# Antibody variants against a lactose/cellobiose transporter subunit

The target is PTS lactose/cellobiose transporter subunit IIA from Clostridium innocuum, possibly just one domain of it: MDDEIVECSMDMILNAGNARNACFQALEKMKDFSFCEAAELLEQAKQNILKSHQAHTGYMQKSIQQEQNEYCVLFAHAQDTLMTINTEINLTGYMMDIFRHYDERIRQLEAVIEKG

The starting design is an antibody Fv with a heavy and a light variable chain: VH: EVKLHQSGAELVNPGASVKISCKAPGYNSDYYITEWVKQRPGHGLEWIGEIFPLLGVINYNEKFKDKATFTADTSSNTAYMQLSSLTSDDSAVYYCAKDLFDYWGQGTTVTVSS VL: DIELTQSPSSMYASLGERVTITCKASQDVRKRFNWFQQKPGKSPKTLIYHASQRMDGVPSRFSGSGSGQDYSLIISSLEFEDMGIYYCLQYRYVPDTFGGGTKLELK

Computed backbone of the complex, before any changes:
């Protein structure tokens, strides 16, 4: 197994895993209506997944340039991990927007009901 | 962006009534708050009141409770404010706004002939 | 009725200047508080809701702060398009009440 493809695959998995952890922490903050903290954690997740994407893109460009097309189970796993976690981050971003809107809607209802 | 559309300018005689409409296209008027505001030159902005059909809430500024009547028509998705027994003091621009003033209508000028 | 004392009633400011408009409520209004901008011949436009939340499409140079009885609108770097009249509003107590307005003019 080529040391370079193994190292790239491990970089991809590590950075994607760090991104997922930050993303899950963002979801936990959203359950407490802490949207400012959630947004910061989601940004951390995006930065980590960007590192994973950069490693993936770098290796793919080098592989095409060298006309090497070798199947590696670890790289396939790393690629699947990256793409899955990238989707989770994107969906979390949309959920944050949706829940912020509903939180504001509830606040408006409370304001009308509570008027003195 | 939400756009509220109000009915056009009105020129009316003293003692008459006028009915101003306010609509947010694409929204069901039962599920949002409609605010009503009066603006006269030199008098700033005055809150007339609000209607929220979903909760059955109607709040009037006491100053306007004998002047203004709010309704909302589910079939047309339109909120209305009727102004009665018009006098020259009722000449103003009237605004509607949505959901505690998130968005404002373009205004309706009512002129009561002297 | 809740009285909103808006200050200043008018002001001149230069482009790029930091502008602060204040509004003091006669009672605690618990951040049920909005800021509006109105240009001549136009309807009001909401800039800030719930004391500090910026409406979508409002430039980031606008910010709001405050709680209790004391609220502020801040323009971090004045632009030519920011000229107009600014109003505050409380909606904690019926009737809702507006401040007297602040006319902002270019120096």
């Amino acid at each position: 197994m080529d040391d370079e493809i193994v190292e790239c695959s491990m970089d991809m998995i590590l950075n994607a895993g760090n991104a997922r952890n930050a993303c899950f922490q963002a979801l936990e903050k959203m359950k407490d209506f802490s949207f400012c903290e959630a947004a910061e954690l989601l940004e951390q997740a995006k930065q980590n997944i960007l590192k994973s994407h950069q490693a993936h893109t770098g290796y793919m460009q080098k592989s095409i340039q060298q006309e090497q097309n070798e199947y590696c189970v670890l790289f396939a796993h790393a690629q699947d991990t990256l793409m899955t976690i990238n989707t989770e981050i994107n969906l979390t971003g949309y959920m944050m927007d949706i829940f912020r809107h509903y939180d504001e809607r509830i606040r408006q209802l409370e304001a009308v009901i509570e008027k003195g | 962006e939400v756009k509220l559309h109000q009915s056009g300018a009105e020129l009316v005689n003293p003692g008459a009534s006028v009915k101003i409409s306010c609509k947010a296209p694409g929204y069901n008027s039962d599920y949002y708050i409609t605010e009503w505001v009066k603006q006269r030159p030199g008098h700033g902005l005055e809150w007339i009141g609000e209607i929220f059909p979903l909760l059955g809430v109607i709040n009037y500024n006491e100053k306007f409770k004998d002047k203004a009547t709010f309704t909302a028509d589910t079939s047309s998705n339109t909120a209305y404010m009727q102004l009665s027994s018009l006098t020259s003091d009722d000449s103003a621009v009237y605004y509607c706004a949505k959901d505690l003033f998130d968005y404002w209508g373009q205004g309706t000028t009512v002129t009561v002939s002297s | 009725d809740i009285e909103l004392t808006q200050s200043p009633s008018s002001m001149y400011a230069s482009l790029g200047e930091r502008v602060t408009i204040t509004c003091k409520a006669s009672q605690d209004v618990r951040k049920r508080f909005n800021w509006f901008q109105q240009k001549p011949g136009k309807s009001p436009k909401t800039l800030i809701y719930h004391a500090s939340q910026r409406m979508d499409g409002v430039p980031s140079r606008f910010s709001g702060s405050g709680s209790g009885q004391d609220y502020s609108l801040i323009i971090s770097s004045l632009e030519f398009e920011d000229m107009g009249i600014y109003y505050c509003l409380q909606y904690r107590y019926v009737p809702d009440t507006f401040g007297g307005g602040t006319k902002l003019e270019l120096k």

The Fv starts out on the target's last helix, touching residues from E104 to the terminal G116. This stretch mixes charged and polar side chains with nonpolar ones such as L109, A111 and V112. Numbering is sequential along each chain and follows no antibody scheme. All structures and binding effects here are computed, not measured, and may be mistaken.

## Light K31G

Light K31, in CDR-L1, has no stable contact with the target. Is replacing it with glycine likely to strengthen binding?

Prediction: No, the change is probably neutral, and the starting design stays.

Glycine makes no lasting contact either, which suggests that this side chain contributes little to the interface.

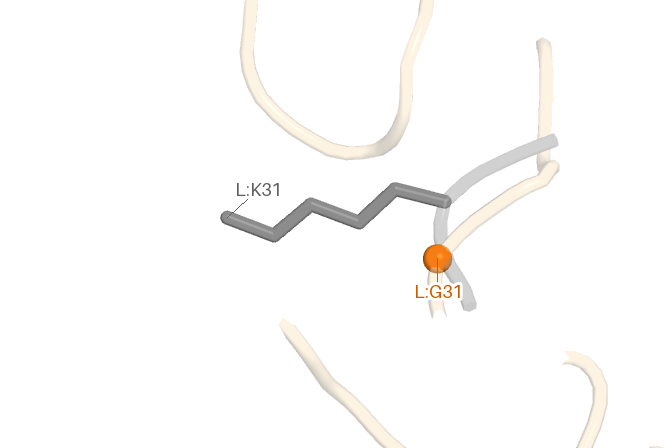
Light K31G, with no target residue near enough to draw; close-ups show the old side chain in gray, the new in orange and target residues in blue. Throughout, dashed lines are the polar contacts of just the one model drawn; the discussion ignores those that don't recur across predictions.

## Heavy L100G

Heavy L100, in CDR-H3, rests against target Q108. Would you keep a variant with glycine here, or drop it?

Prediction: Drop it; modelled binding suffers.

The variant has no reliable placement on the target, so its contacts are unknown. Removing the side chain may both leave a gap against the helix and make the loop more flexible.

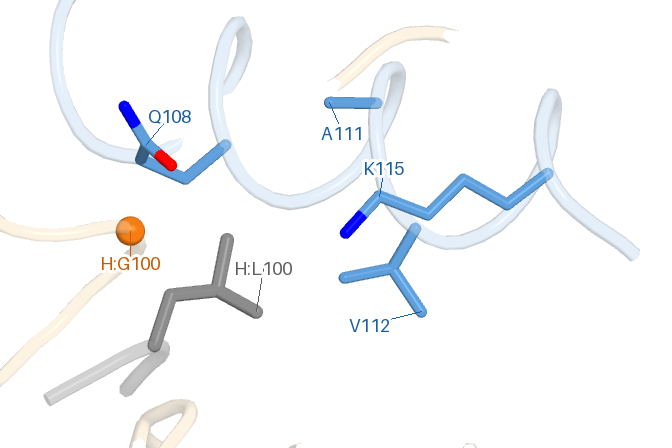
Heavy L100G beside target Q108, A111, V112 and K115.

## Heavy L55W

Heavy L55, in CDR-H2, makes nonpolar contact with target L109 and I113. What is the net effect of putting tryptophan there?

Prediction: A net loss in expected binding, so leucine stays.

The modelled complex becomes uncertain. Tryptophan is hydrophobic too, but its broad, rigid ring may not fit where leucine does.

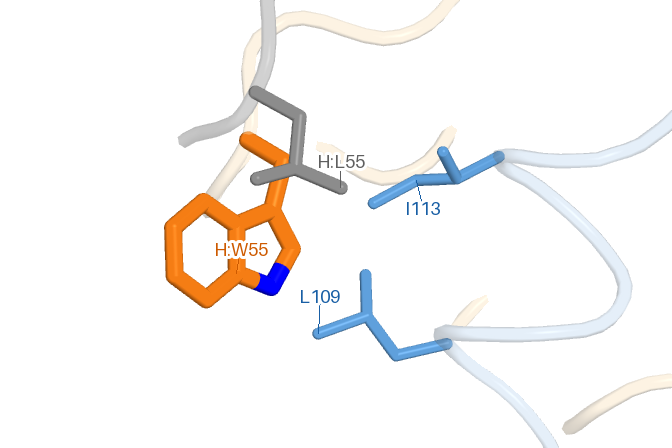
Heavy L55W beside target L109 and I113.

## Heavy L100H

Heavy L100 still lies against target Q108. Is histidine in its place likely to strengthen binding?

Prediction: No, it probably weakens it, and leucine is retained.

Again there is no dependable arrangement to inspect. Taken with the glycine variant, this suggests that the position benefits from leucine's nonpolar bulk, which neither a bare backbone nor a flat polar ring supplies.

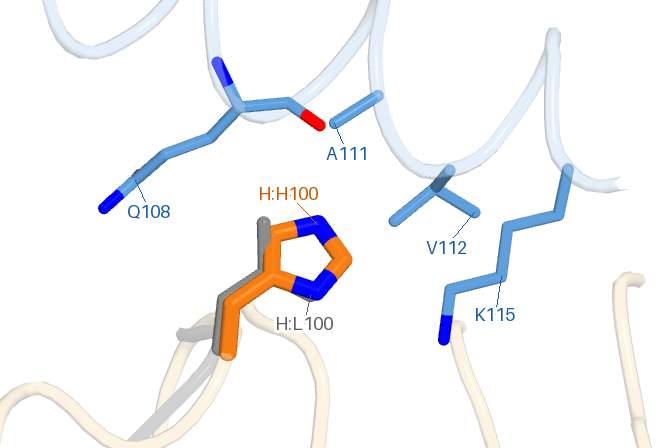
Heavy L100H laid onto the earlier design's pose, with target Q108, A111, V112 and K115.

## Light R92K

Light R92, in CDR-L3, hydrogen bonds to the backbone of target E114, while its own backbone bonds to that of target G116. Would you keep a lysine here, or drop it?

Prediction: Either way; computed binding hardly shifts. Arginine stays in the design.

Lysine preserves both hydrogen bonds. It is also long, positive and a hydrogen bond donor, which probably lets it do the same job.

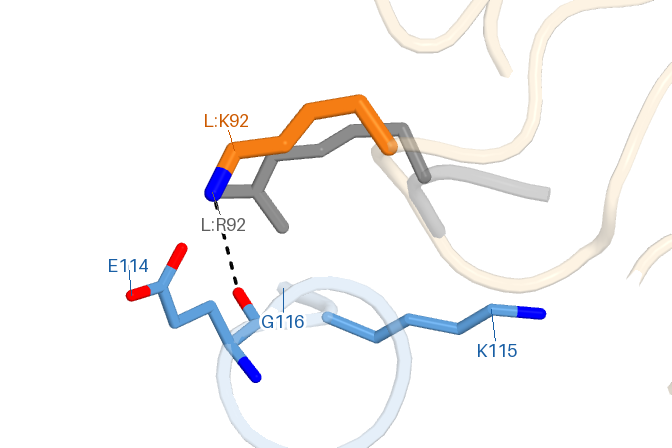
Light R92K beside target E114, K115 and G116.

## Light H50Y

Light H50, in CDR-L2, sits against target R107. What is the net effect of changing it to tyrosine?

Prediction: A net gain in modelled binding. This variant becomes the best design so far.

Tyrosine also lies against target R107, and its larger aromatic face may suit the arginine better. Contacts shift elsewhere too. Heavy I33 reaches target Q108, and light R54 meets target C36 and forms a salt bridge with target E40. Heavy Y31 loses its backbone hydrogen bond to target R105, and light R92 and Y93 lose their contacts with target G116. The gain may owe as much to this rearrangement as to the ring itself.

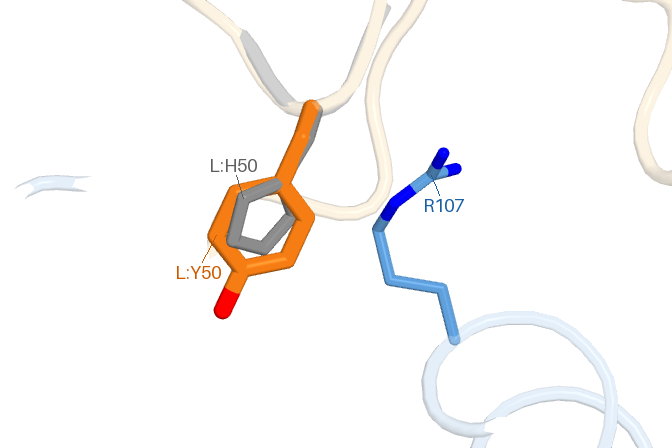
Light H50Y beside target R107, with the old binder laid onto the new pose.

## Heavy I33V

In the best design so far, heavy I33 of CDR-H1 presses against target Q108 and V112. Is valine likely to strengthen binding?

Prediction: No, it probably weakens it greatly. Isoleucine stays.

No convincing placement emerges. Valine is only one carbon smaller, so the large effect suggests a close fit that depends on isoleucine's extra reach.

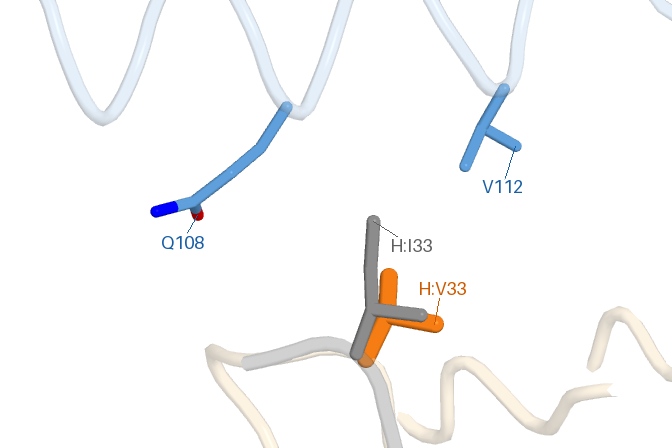
Heavy I33V laid onto the earlier design's pose, with target Q108 and V112.

## Light V94E

Light V94, in CDR-L3, nestles against target K115. Would you keep a glutamate here, or drop it?

Prediction: Drop it; expected binding suffers badly.

The variant's position on the target is uncertain. An acid beside a lysine looks attractive, but target K115 already pairs with heavy E50 and light D96. A third acid may crowd like charges together while removing a useful nonpolar contact.

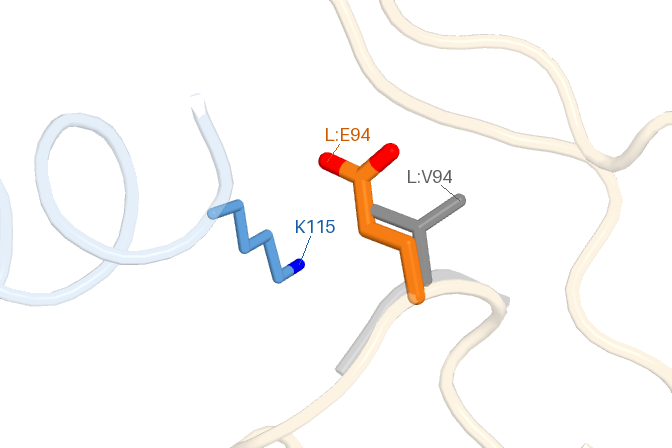
Light V94E laid onto the earlier design's pose, with target K115.

## Light R32H

Light R32, in CDR-L1, forms a salt bridge with target E114. What is the net effect of histidine at this position?

Prediction: A large net loss in computed binding, so arginine is retained.

The complex cannot be modelled with confidence. Histidine is shorter and mostly uncharged at neutral pH, so it probably cannot sustain the salt bridge.

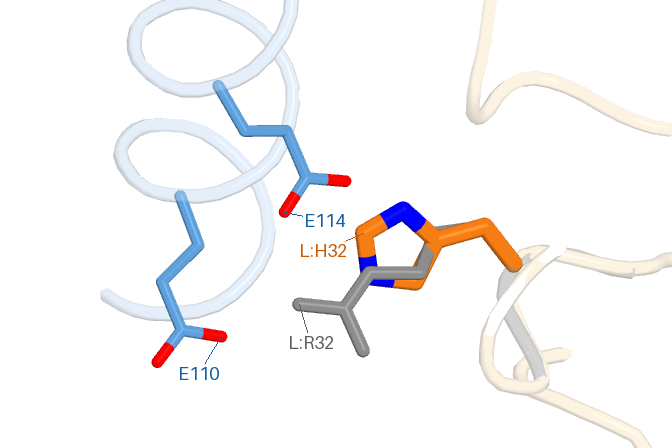
Light R32H laid onto the earlier design's pose, with target E110 and E114.

## Light R54H

Light R54, in CDR-L2, touches target C36 and pairs with target E40 on another helix. Is histidine likely to strengthen binding?

Prediction: No, it probably weakens it. Arginine stays.

Histidine keeps the contact with target C36 but loses the salt bridge to E40. The charge pair therefore seems to be a valuable part of arginine's contribution.

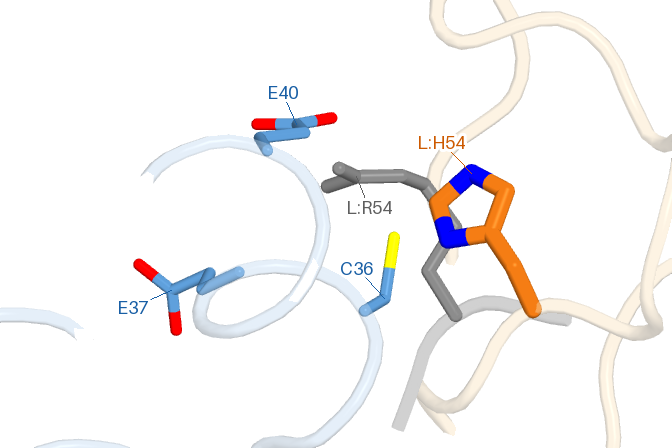
Light R54H beside target C36, E37 and E40.

## Light R92P

Light R92 now lies along target E114, forming a salt bridge with its side chain and a hydrogen bond to its backbone. Would you keep a proline here, or drop it?

Prediction: Drop it; modelled binding declines.

Proline only grazes target E114 and K115. The heavy chain's contacts also change: Y31 and F52 gain contact with target Q108, and E50 sits closer against K115, while I33 loses target V112 and both F52 and L55 lose target L109. Since lysine was tolerated earlier, the position probably needs a long, positive hydrogen bond donor. Proline offers none and may also distort the loop.

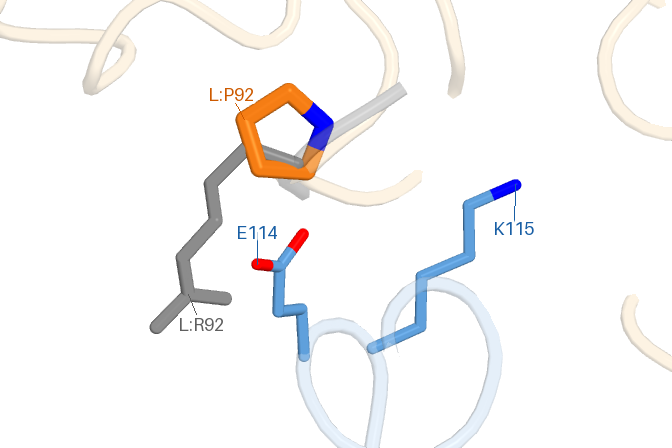
Light R92P beside target E114 and K115.

## Light Q53Y

Light Q53, in CDR-L2, hydrogen bonds to the backbone of S34 in a target loop. What is the net effect of tyrosine there?

Prediction: A large net loss in expected binding. Glutamine stays.

The variant finds no trustworthy placement. A bulky, rigid ring may be unable to approach the target backbone as glutamine's slender amide does.

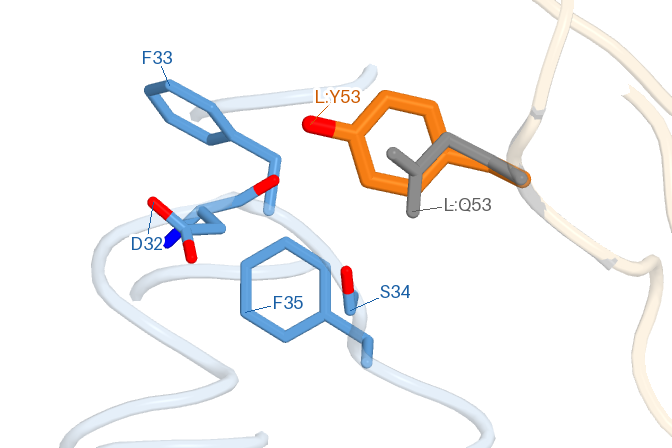
Light Q53Y laid onto the earlier design's pose, with target D32, F33, S34 and F35.

## Heavy D102K

Heavy D102, in CDR-H3, now only brushes target R107. Is reversing its charge with lysine likely to strengthen binding?

Prediction: Yes, likely. This variant becomes the best design so far, and light Y50 is carried forward with it.

Lysine forms a salt bridge with target E104, plausibly replacing an unfavorable pairing of nearby acids with an attraction. Heavy Y32 also meets E104 and hydrogen bonds to it, and heavy Y31 settles against target R105. Some packing is lost, between heavy L55 and target V112, heavy D99 and target Q108, and light Y49 and target R107.

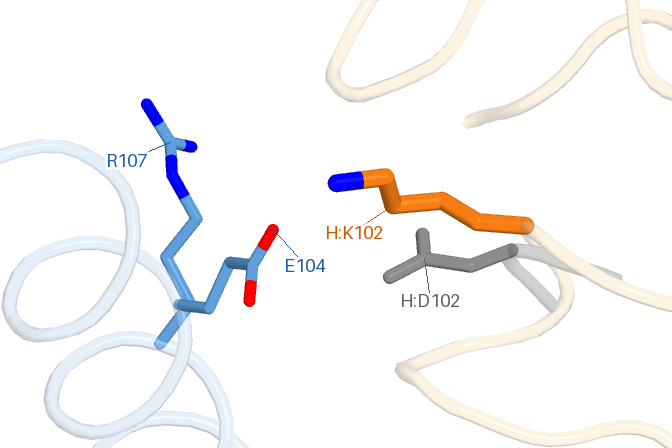
Heavy D102K beside target E104 and R107.

## Light D56L

Light D56, in CDR-L2, forms a salt bridge with target R100. Would you keep a leucine here, or drop it?

Prediction: Keep it; computed binding improves. Light L56 joins light Y50 and heavy K102 in the best design so far.

The salt bridge disappears, and leucine makes only faint contact with target F35, C36 and A39. Heavy L55 also loses contact with target L109. A nonpolar side chain may suit this mostly nonpolar patch, but the contacts do not really explain the gain.

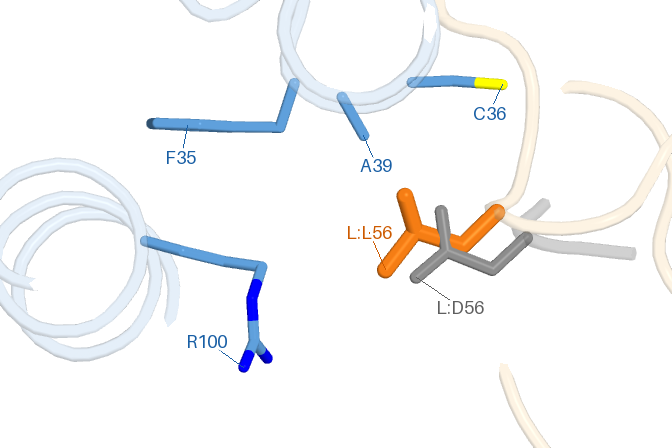
Light D56L beside target F35, C36, A39 and R100.

## Heavy Y31S

Heavy Y31, in CDR-H1, leans against target R105. What is the net effect of shrinking it to serine?

Prediction: No clear net effect on modelled binding, so tyrosine stays.

Serine gives up the contact with target R105, but a backbone hydrogen bond links it to target Q108. Heavy L55 regains target L109, heavy L100 regains target Q108, and light R30 pairs with target E114. Heavy D99 loses its hydrogen bond to Q108. These gains and losses may roughly cancel.

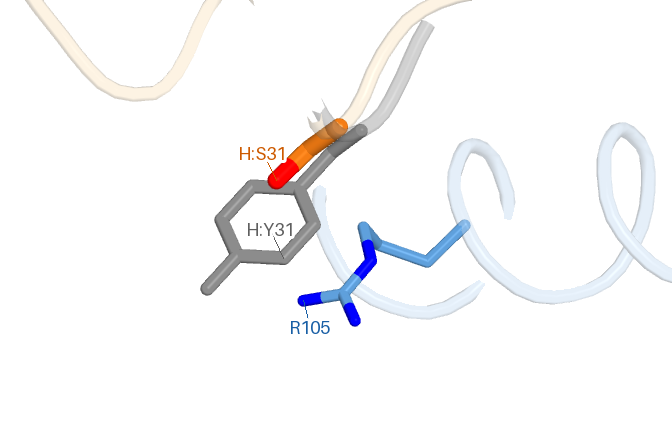
Heavy Y31S beside target R105.

## The resulting design

The best design overall carries light H50Y + heavy D102K + light D56L. It is predicted to bind far better than the starting design, with moderate confidence in the modelled interface.

Its sequence is: VH: EVKLHQSGAELVNPGASVKISCKAPGYNSDYYITEWVKQRPGHGLEWIGEIFPLLGVINYNEKFKDKATFTADTSSNTAYMQLSSLTSDDSAVYYCAKDLFKYWGQGTTVTVSS VL: DIELTQSPSSMYASLGERVTITCKASQDVRKRFNWFQQKPGKSPKTLIYYASQRMLGVPSRFSGSGSGQDYSLIISSLEFEDMGIYYCLQYRYVPDTFGGGTKLELK

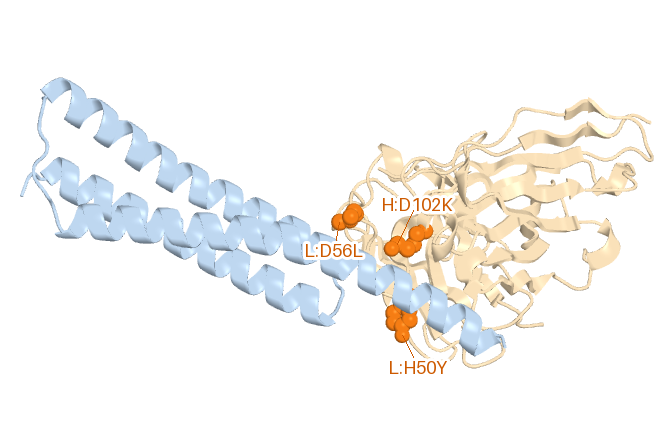
The whole final complex, with the target in pale blue, the binder in pale orange and side chains that differ from the start as orange spheres.

## What does this target want from a binder?

The predictions favor closely fitted nonpolar side chains along the target's last helix. Heavy I33 covers target Q108 and V112, heavy L100 ends up against target R107 and A111, and light V94 meets target K115. Tyrosine is preferred to histidine at light 50, against target R107. Heavy F52 and V57 add packing, though neither was varied.

Around these, the predictions favor long, positive side chains facing the target's acids: heavy K102 for E104, light R32 for E114 and light R54 for E40. At light 92, near the helix end, arginine or lysine serves. Target K115 already has acidic partners in heavy E50 and light D96. Light 53 favors glutamine, and light 56 favors leucine over aspartate, a reminder that a salt bridge is not always worth keeping. Light 31 and heavy 31 each tolerate a smaller residue.

The predictions argue against trimming heavy I33 or L100, placing bulky rings at heavy 55 or light 53, and adding an acid at light 94. They also disfavor proline at light 92 and histidine in place of heavy L100, light R32 or light R54.